# Antibody recognition of an Smr domain-containing protein

The target is an Smr domain-containing protein from Alphaproteobacteria.

Target sequence: MDVSQVFDLNGKGAVEALALVEAALQEQRRDEEVKLWFKFDPPQPGGGETLFQPVGRRLRDAIKHGHAVRAMPAQGGGWIVRLAAKVR

Starting antibody Fv, numbered sequentially along each chain: VH: QVQLQQSGAELARPGASVKLSCKASGYLFEVYRIQWLKQRPGQGLEWIGAILPLFGRTKFTQKFKDKATLTADKSSTTAYMQLSSLASEDSAVYYCAREELKDREIDYWGQGTTLTVSS VL: QAVVTQESALTTSPGETVTLTCRSSTGAVTTGHYPNWVQEKPDHLFTGLIGGTSNRVPGVPARFSGSLIGDKAALIITGAQTEDEAIYFCALYHGDIWVFGGGTKLTVL

Here is the predicted structure of the unmutated complex.
Amino acid sequence: MDVSQVFDLNGKGAVEALALVEAALQEQRRDEEVKLWFKFDPPQPGGGETLFQPVGRRLRDAIKHGHAVRAMPAQGGGWIVRLAAKVR
Amino acid sequence: QVQLQQSGAELARPGASVKLSCKASGYLFEVYRIQWLKQRPGQGLEWIGAILPLFGRTKFTQKFKDKATLTADKSSTTAYMQLSSLASEDSAVYYCAREELKDREIDYWGQGTTLTVSS
Amino acid sequence: QAVVTQESALTTSPGETVTLTCRSSTGAVTTGHYPNWVQEKPDHLFTGLIGGTSNRVPGVPARFSGSLIGDKAALIITGAQTEDEAIYFCALYHGDIWVFGGGTKLTVL
Repeated sequence: MDVSQVFDLNGKGAVEALALVEAALQEQRRDEEVKLWFKFDPPQPGGGETLFQPVGRRLRDAIKHGHAVRAMPAQGGGWIVRLAAKVR
Repeated sequence: QVQLQQSGAELARPGASVKLSCKASGYLFEVYRIQWLKQRPGQGLEWIGAILPLFGRTKFTQKFKDKATLTADKSSTTAYMQLSSLASEDSAVYYCAREELKDREIDYWGQGTTLTVSS
Repeated sequence: QAVVTQESALTTSPGETVTLTCRSSTGAVTTGHYPNWVQEKPDHLFTGLIGGTSNRVPGVPARFSGSLIGDKAALIITGAQTEDEAIYFCALYHGDIWVFGGGTKLTVL
């Protein structure tokens, strides 16, 4: 998979992880579509906080508003997202 | 506790440059935008510009785009504003403030840095 | 460039409800302008009160609330207290920049 950038969300709580996702969605410079990997391990039994659903919800919202084209679960954990081009 | 600690008062001569700092703590520095504002005596707030430390991306009003330079050092969690070609109208108190990106909330403010430009 | 207009001064009494307003020269204020309210007290002490129209900053007393009323953003102080005497600034987001109003001086007698 040829991604433009990887954001490792491991070790972050939901507030910090979602803040980083928001920053990437708002401020990643892109003249064309780019692929990003929001990387985090899948939850372990009895483990800590899961980011899969809250990050997925934010990415789905980005698609609804035309900021992203597609989002899908990553084989290495987390989400792969294709961002729409953003000139401004 | 979110805290923005600004550098101490500055005295400068006309034509010089000054670099003001804003040390952030208590949050993930790189993913919140840092705003910079100017307040002259007896006047309201004037927005200068902002920086998002994660990417170093900056925005300015037209008035300040050639006056101010914004930088951020992620390792020290410190934002900087350099003001160039100082003149008497640059004498003011300068503030940094944090913006949360999702809802664009300007929530925490530094204590201000007084700059006096004297001939 | 947009101009943000606030009342220059308002006077209220302890226990009264007072409403400060914030108007944009470009038309109706919407949630897309992300209205923010900031309090300035003596010695240049700035405190964020309300962001994103109605979201109270942690630690801000519950008597402060924000909303849209008609075409304006509003800061409502329900049961004003003497320590609320201050200058209140509104900020509106207009196409990648923030525009601040001139501030409202609130006197509590």

All structures and binding effects described here are computed predictions, not laboratory measurements.

## 1. VH L28V/L52P

VH L28, in CDR-H1, rests against target E16, and VH L52, in CDR-H2, against target E27. With both edits, the antibody is predicted to bind much more weakly, so the starting sequence remains the working design. No reliable pose emerges. Valine may be too short to reach the target helix, or proline may distort its own loop.

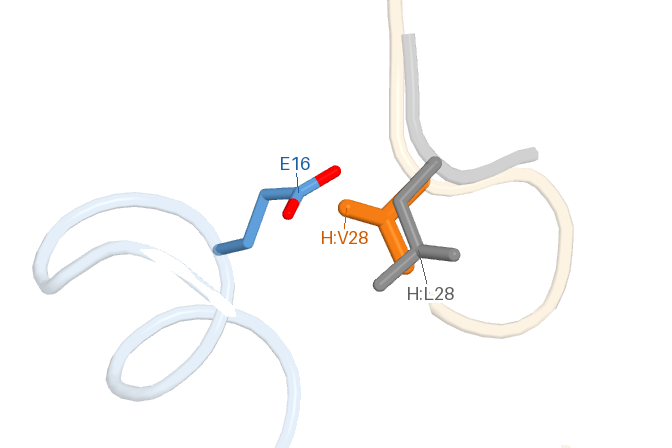
VH L28V near target E16, with the old side chain gray, the new one orange and target residues blue, as in all close-ups. Each close-up shows one of several predicted models, with close polar atoms joined by dashes; only those that persist from model to model count as bonds in the text.

## 2. VH F55L/E105R

VH F55, in CDR-H2, lies against target F7, A24, E27 and Q28, while VH E105, in CDR-H3, has no stable contact. The pair is predicted to boost binding, and this variant becomes the working design.

VH L55 retains target F7 and E27, and R105 makes no lasting contact. Neighboring VH L54 gains target F7 and L20, and VH E30 forms a salt bridge with target K12, though some contacts with target A19, E22 and Q26 disappear. The smaller leucine may let CDR-H2 settle against the hydrophobic surface, but an effect of the charge reversal cannot be excluded.

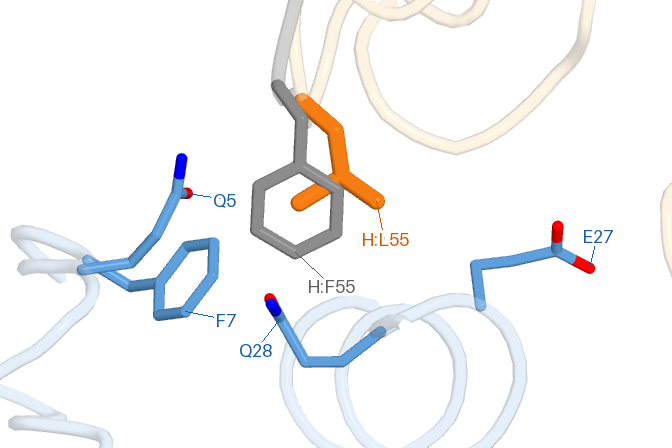
VH F55L with target Q5, F7, E27 and Q28, the two designs superposed.

## 3. VH L28Q/L54Y

VH L28 touches target E16, and VH L54 sits among target F7, L20, A23 and A24. The predicted effect is strongly negative, and neither edit is kept. The model cannot place this variant with confidence. Tyrosine may be too bulky for the hydrophobic patch, and glutamine gives up nonpolar surface.

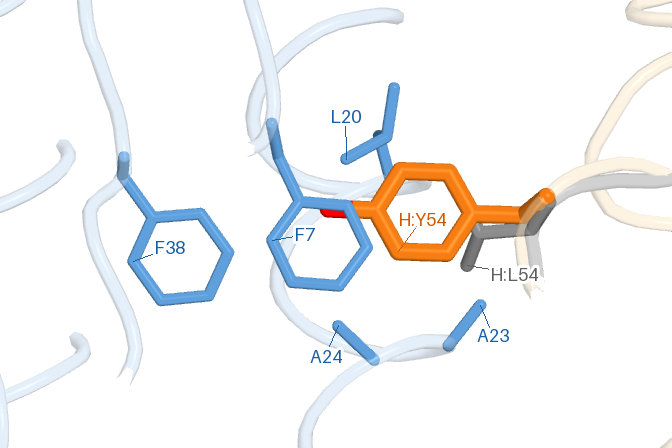
VH L54Y with target F7, L20, A23, A24 and F38, the two designs superposed.

## 4. VH E30L/L52F

VH E30, in CDR-H1, pairs with target K12, and VH L52 leans on target E27. These edits are expected to reduce affinity sharply and are dropped. The pose is uncertain, but leucine cannot form the salt bridge, and phenylalanine could crowd the binder residues around target E27.

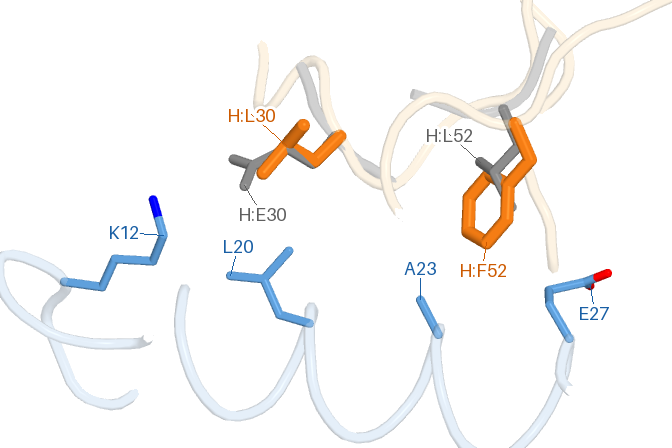
VH E30L/L52F with target K12, L20, A23 and E27.

## 5. VH R33Y with VL H94Y

VH R33, in CDR-H1, forms a salt bridge with target E27, whereas VL H94, in CDR-L3, has no steady contact. This variant is predicted to bind much more tightly and takes over as the working design.

VH Y33 both hydrogen-bonds to target E27 and lies against it, while VL Y94 makes no stable contact. VH L28 gains target L20, VH L55 regains target A24, and the VH L54 backbone bonds to target Q5. Because VH R57 and K59 already offer the glutamate positive charge, a ring with a hydroxyl may serve better than another cation. The VL edit could still contribute indirectly.

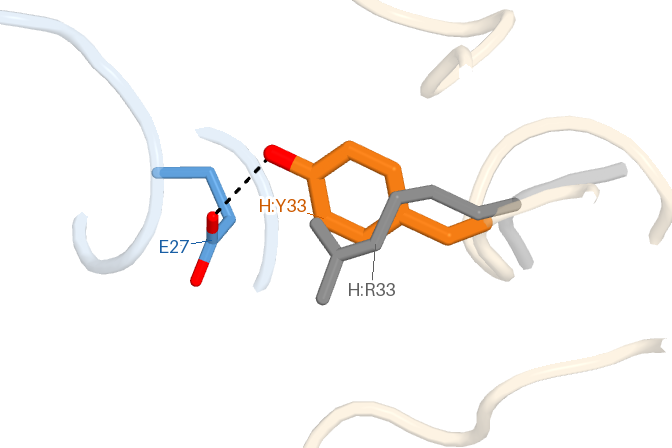
VH R33Y beside target E27.

## 6. VH L55N with VL D96L

VH L55 now contacts target F7, A24, E27 and Q28, and VL D96, in CDR-L3, grazes target R29. Together the edits are predicted to diminish binding greatly, so the working design stands.

VH N55 only brushes target E27, and VL L96 has no stable contact. VH L54 loses target Q5 and A23, and new contacts with target A19 and Q26 evidently do not compensate. A polar amide probably suits the surface around target F7 poorly, though losing the acid near target R29 may also matter.

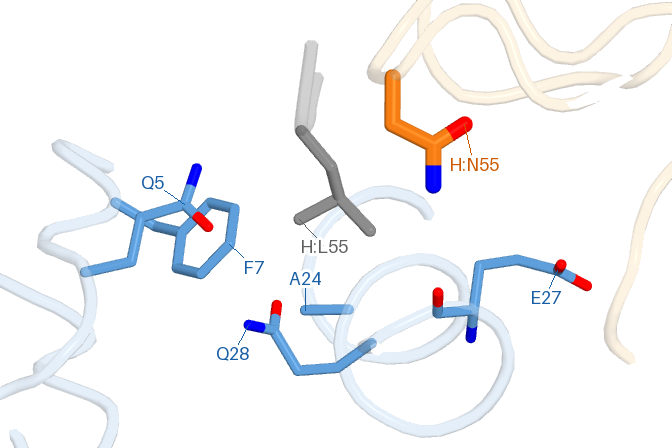
VH L55N with target Q5, F7, A24, E27 and Q28.

## 7. VH L28Y/L101F

VH L28 spans target E16 and L20. VH L101, in CDR-H3, touches target A23 and E27, and its backbone hydrogen-bonds to target Q26. A large drop in affinity is expected, and both leucines stay.

VH Y28 keeps target E16 and bonds to K12, but leaves L20. VH F101 touches target A23 and Q26, without the backbone bond or the E27 contact. CDR-H2 also loses its bond to target Q5, suggesting that one or both rings disturb the fit beyond their own sites.

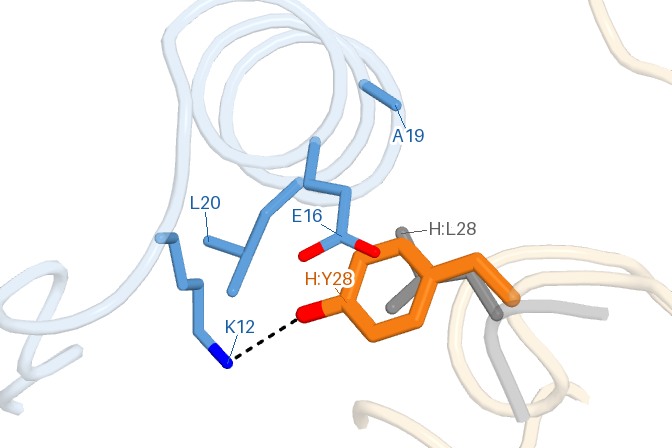
VH L28Y with target K12, E16, A19 and L20.

## 8. VH E30T/L55I

VH E30 now only skims target K12 and L20, while VH L55 covers target F7, A24, E27 and Q28. The variant is predicted to bind far more weakly and is set aside.

The antibody shifts, neither new residue holds a contact, and the bond to target Q5 is lost. Isoleucine branches closer to the backbone than leucine or phenylalanine, so shape may matter at VH 55 as well as hydrophobicity. The threonine may share responsibility.

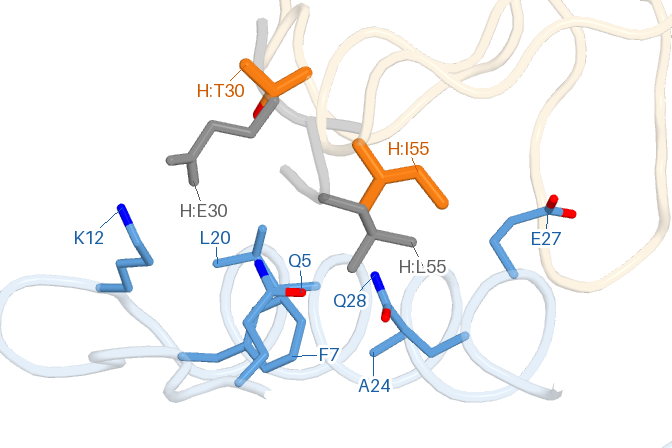
VH E30T/L55I with target Q5, F7, K12, L20, A24, E27 and Q28.

## 9. VH R57N/L101I

VH R57, in CDR-H2, engages both the carboxylate and backbone of target E27, and lies against target R29 despite their like charges. VH L101 meets target A23, Q26 and E27. Here the predicted effect is heavily negative, and the working design is unchanged.

VH I101 preserves the leucine's contacts, including the backbone bond, but VH N57 scarcely reaches target E27. Losing arginine's length and charge is therefore the likelier cause, although VH L28 also slips from target L20.

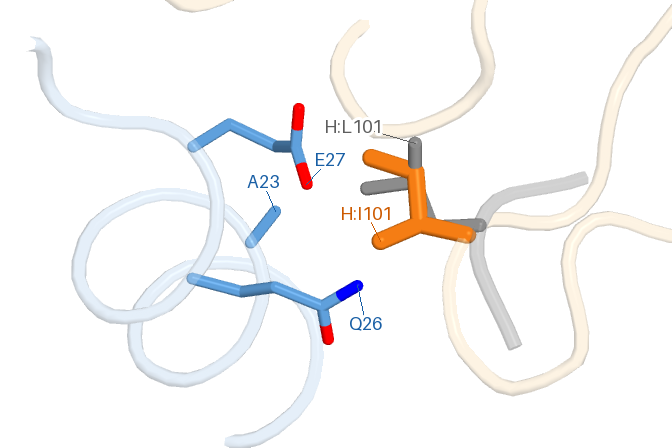
VH L101I with target A23, Q26 and E27.

## 10. VH V31S/R104E

VH V31, in CDR-H1, sits against target L20 and A23, and VH R104, in CDR-H3, forms a salt bridge with target E27. The pair is expected to reduce affinity severely and is not retained. No dependable complex is modelled. Serine offers less nonpolar surface, and glutamate would likely repel target E27.

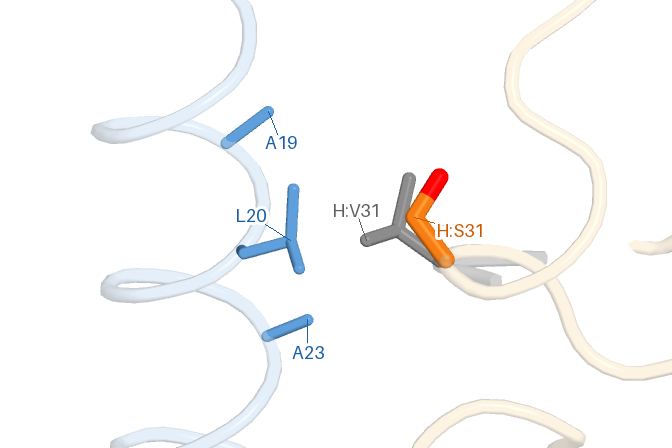
VH V31S with target A19, L20 and A23, the two designs superposed.

## 11. VH E30D/L55G

VH E30 lightly touches target K12 and L20, and VH L55 nestles against target F7, A24, E27 and Q28. Much weaker binding is predicted, so both edits are discarded. The binding mode is unresolved. Aspartate keeps the charge, making the more plausible culprit glycine, which removes a side chain and loosens the loop.

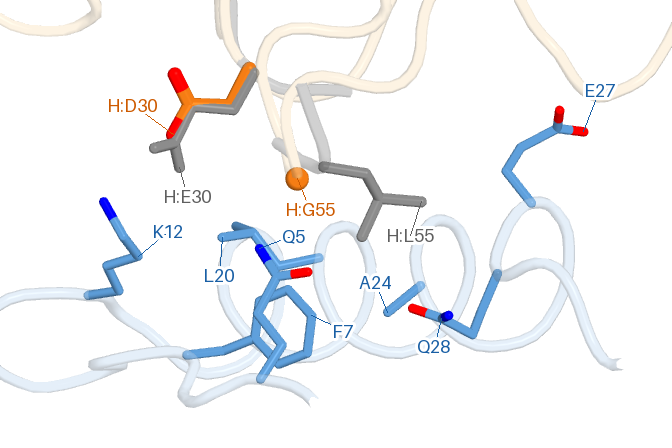
VH E30D/L55G with target Q5, F7, K12, L20, A24, E27 and Q28, the two designs superposed.

## 12. VH L54D/R104Y

VH L54 covers target F7, L20, A23 and A24, with its backbone bonded to target Q5, and VH R104 pairs with target E27. The edits are predicted to diminish binding sharply and go no further. No convincing pose is found. Burying aspartate in a hydrophobic patch would be costly, and tyrosine cannot supply the salt bridge.

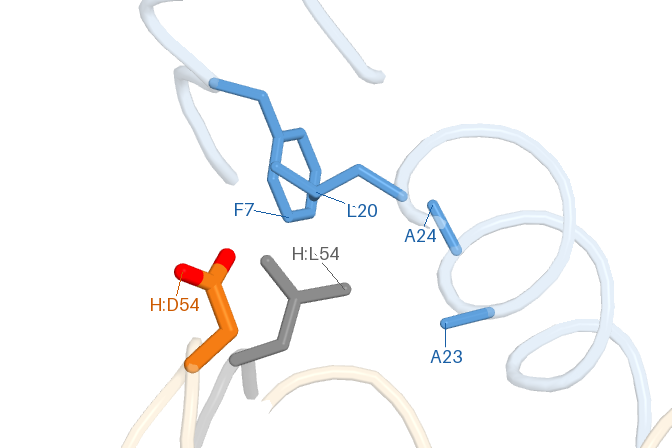
VH L54D with target F7, L20, A23 and A24.

## 13. VH L54S/K59I

VH L54 occupies the hydrophobic patch beside target Q5, and VH K59, in CDR-H2, forms a salt bridge with target E27. The predicted effect is negative, though not drastic, and the working design holds.

VH S54 keeps the backbone bond to target Q5 but none of the nonpolar contacts, and VH I59 has no stable partner. A small residue may let the loop stay seated while leaving the patch uncovered. The lost salt bridge could also explain the decline.

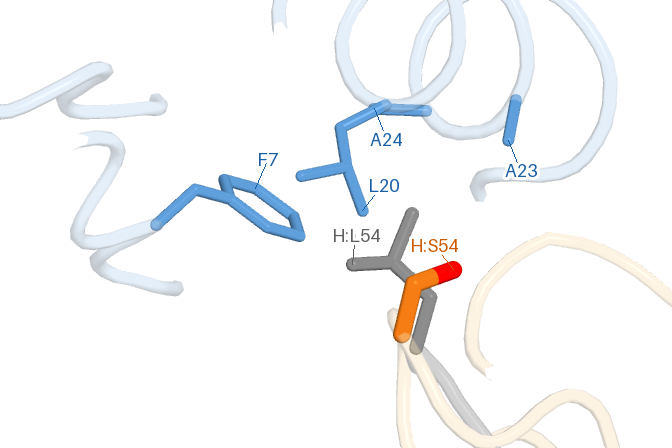
VH L54S with target F7, L20, A23 and A24.

## 14. VH L54I/L101F

VH L54 contacts target Q5, F7, L20, A23 and A24, while VH L101 contacts target A23, Q26 and E27. This combination is expected to reduce affinity greatly and is left behind. The antibody's placement is too uncertain to interpret. Isoleucine's branching may fit poorly, but VH L101F also appears in variant 7 and could be responsible.

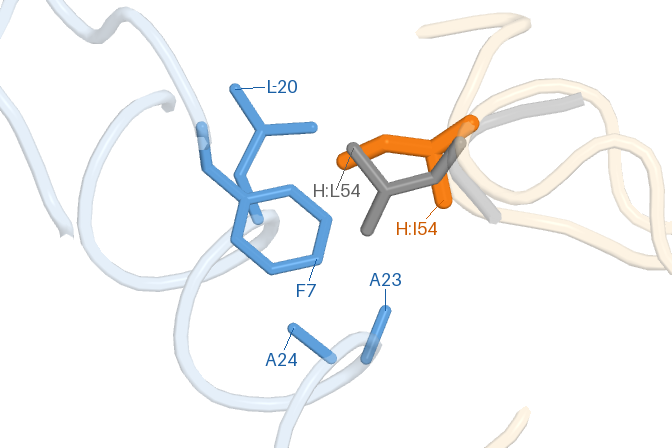
VH L54I with target F7, L20, A23 and A24.

## 15. VH L28M/L54H

VH L28 lies along target E16 and L20, and VH L54 bridges target Q5 and F7 to L20, A23 and A24. The variant is predicted to bind far more weakly, and neither edit is adopted.

VH M28 keeps the leucine's contacts, whereas VH H54 touches only target L20, and VH L55 loses target F7 and A24. The rigid, polar ring probably unseats the tip of CDR-H2.

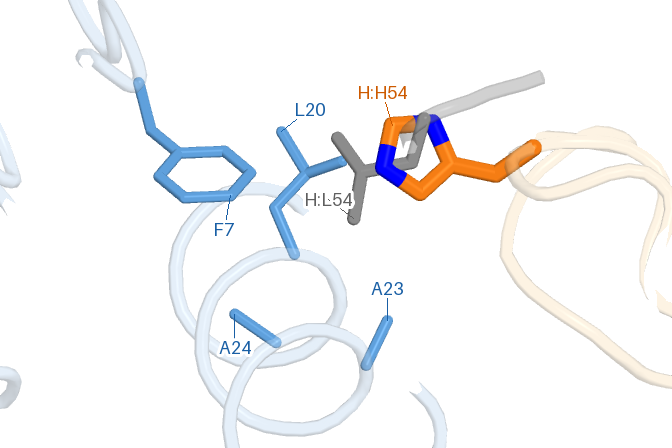
VH L54H with target F7, L20, A23 and A24.

## The final design

Variant 5 is the best overall, carrying VH R33Y/F55L/E105R and VL H94Y. It is predicted to bind much more tightly than the starting antibody, with moderate confidence in the modelled interface.

Final sequence: VH: QVQLQQSGAELARPGASVKLSCKASGYLFEVYYIQWLKQRPGQGLEWIGAILPLLGRTKFTQKFKDKATLTADKSSTTAYMQLSSLASEDSAVYYCAREELKDRRIDYWGQGTTLTVSS VL: QAVVTQESALTTSPGETVTLTCRSSTGAVTTGHYPNWVQEKPDHLFTGLIGGTSNRVPGVPARFSGSLIGDKAALIITGAQTEDEAIYFCALYYGDIWVFGGGTKLTVL

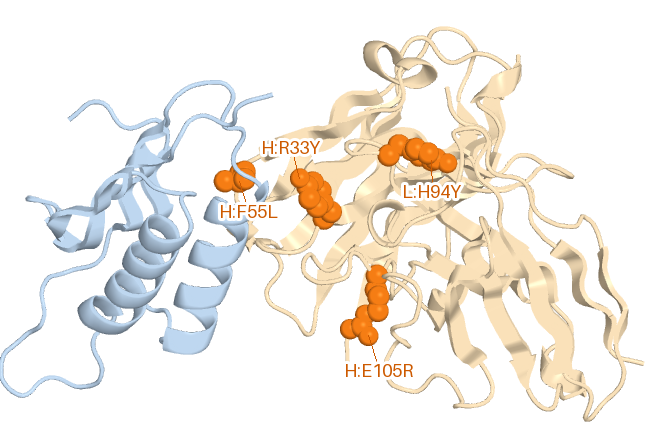
The final complex, with the target pale blue, the binder pale orange and side chains that differ from the start shown as orange spheres.

## What the predictions favor

The modelled interface rests on VH. Since every variant combines edits, preferences at single positions remain inferences.

The target's hydrophobic patch of F7, L20, A23 and A24 favors leucines at VH 54 and 55, with the VH 54 backbone bonding to target Q5. VH L28, V31 and L101 extend the coverage along the target helix, and the VH L101 backbone bonds to target Q26.

Target E27 is the polar center. The predictions favor surrounding it with VH Y33 for hydrogen bonding, L52 for nonpolar contact, and R57, K59 and R104 for positive charge.

They disfavor polar, very small or β-branched replacements at VH 54 and 55, aromatic rings in place of the interface leucines, and removal of the cations at VH 57, 59 and 104. New contacts at the margins, such as with target K12 or A19, do not appear to repay losses at the patch or around target E27.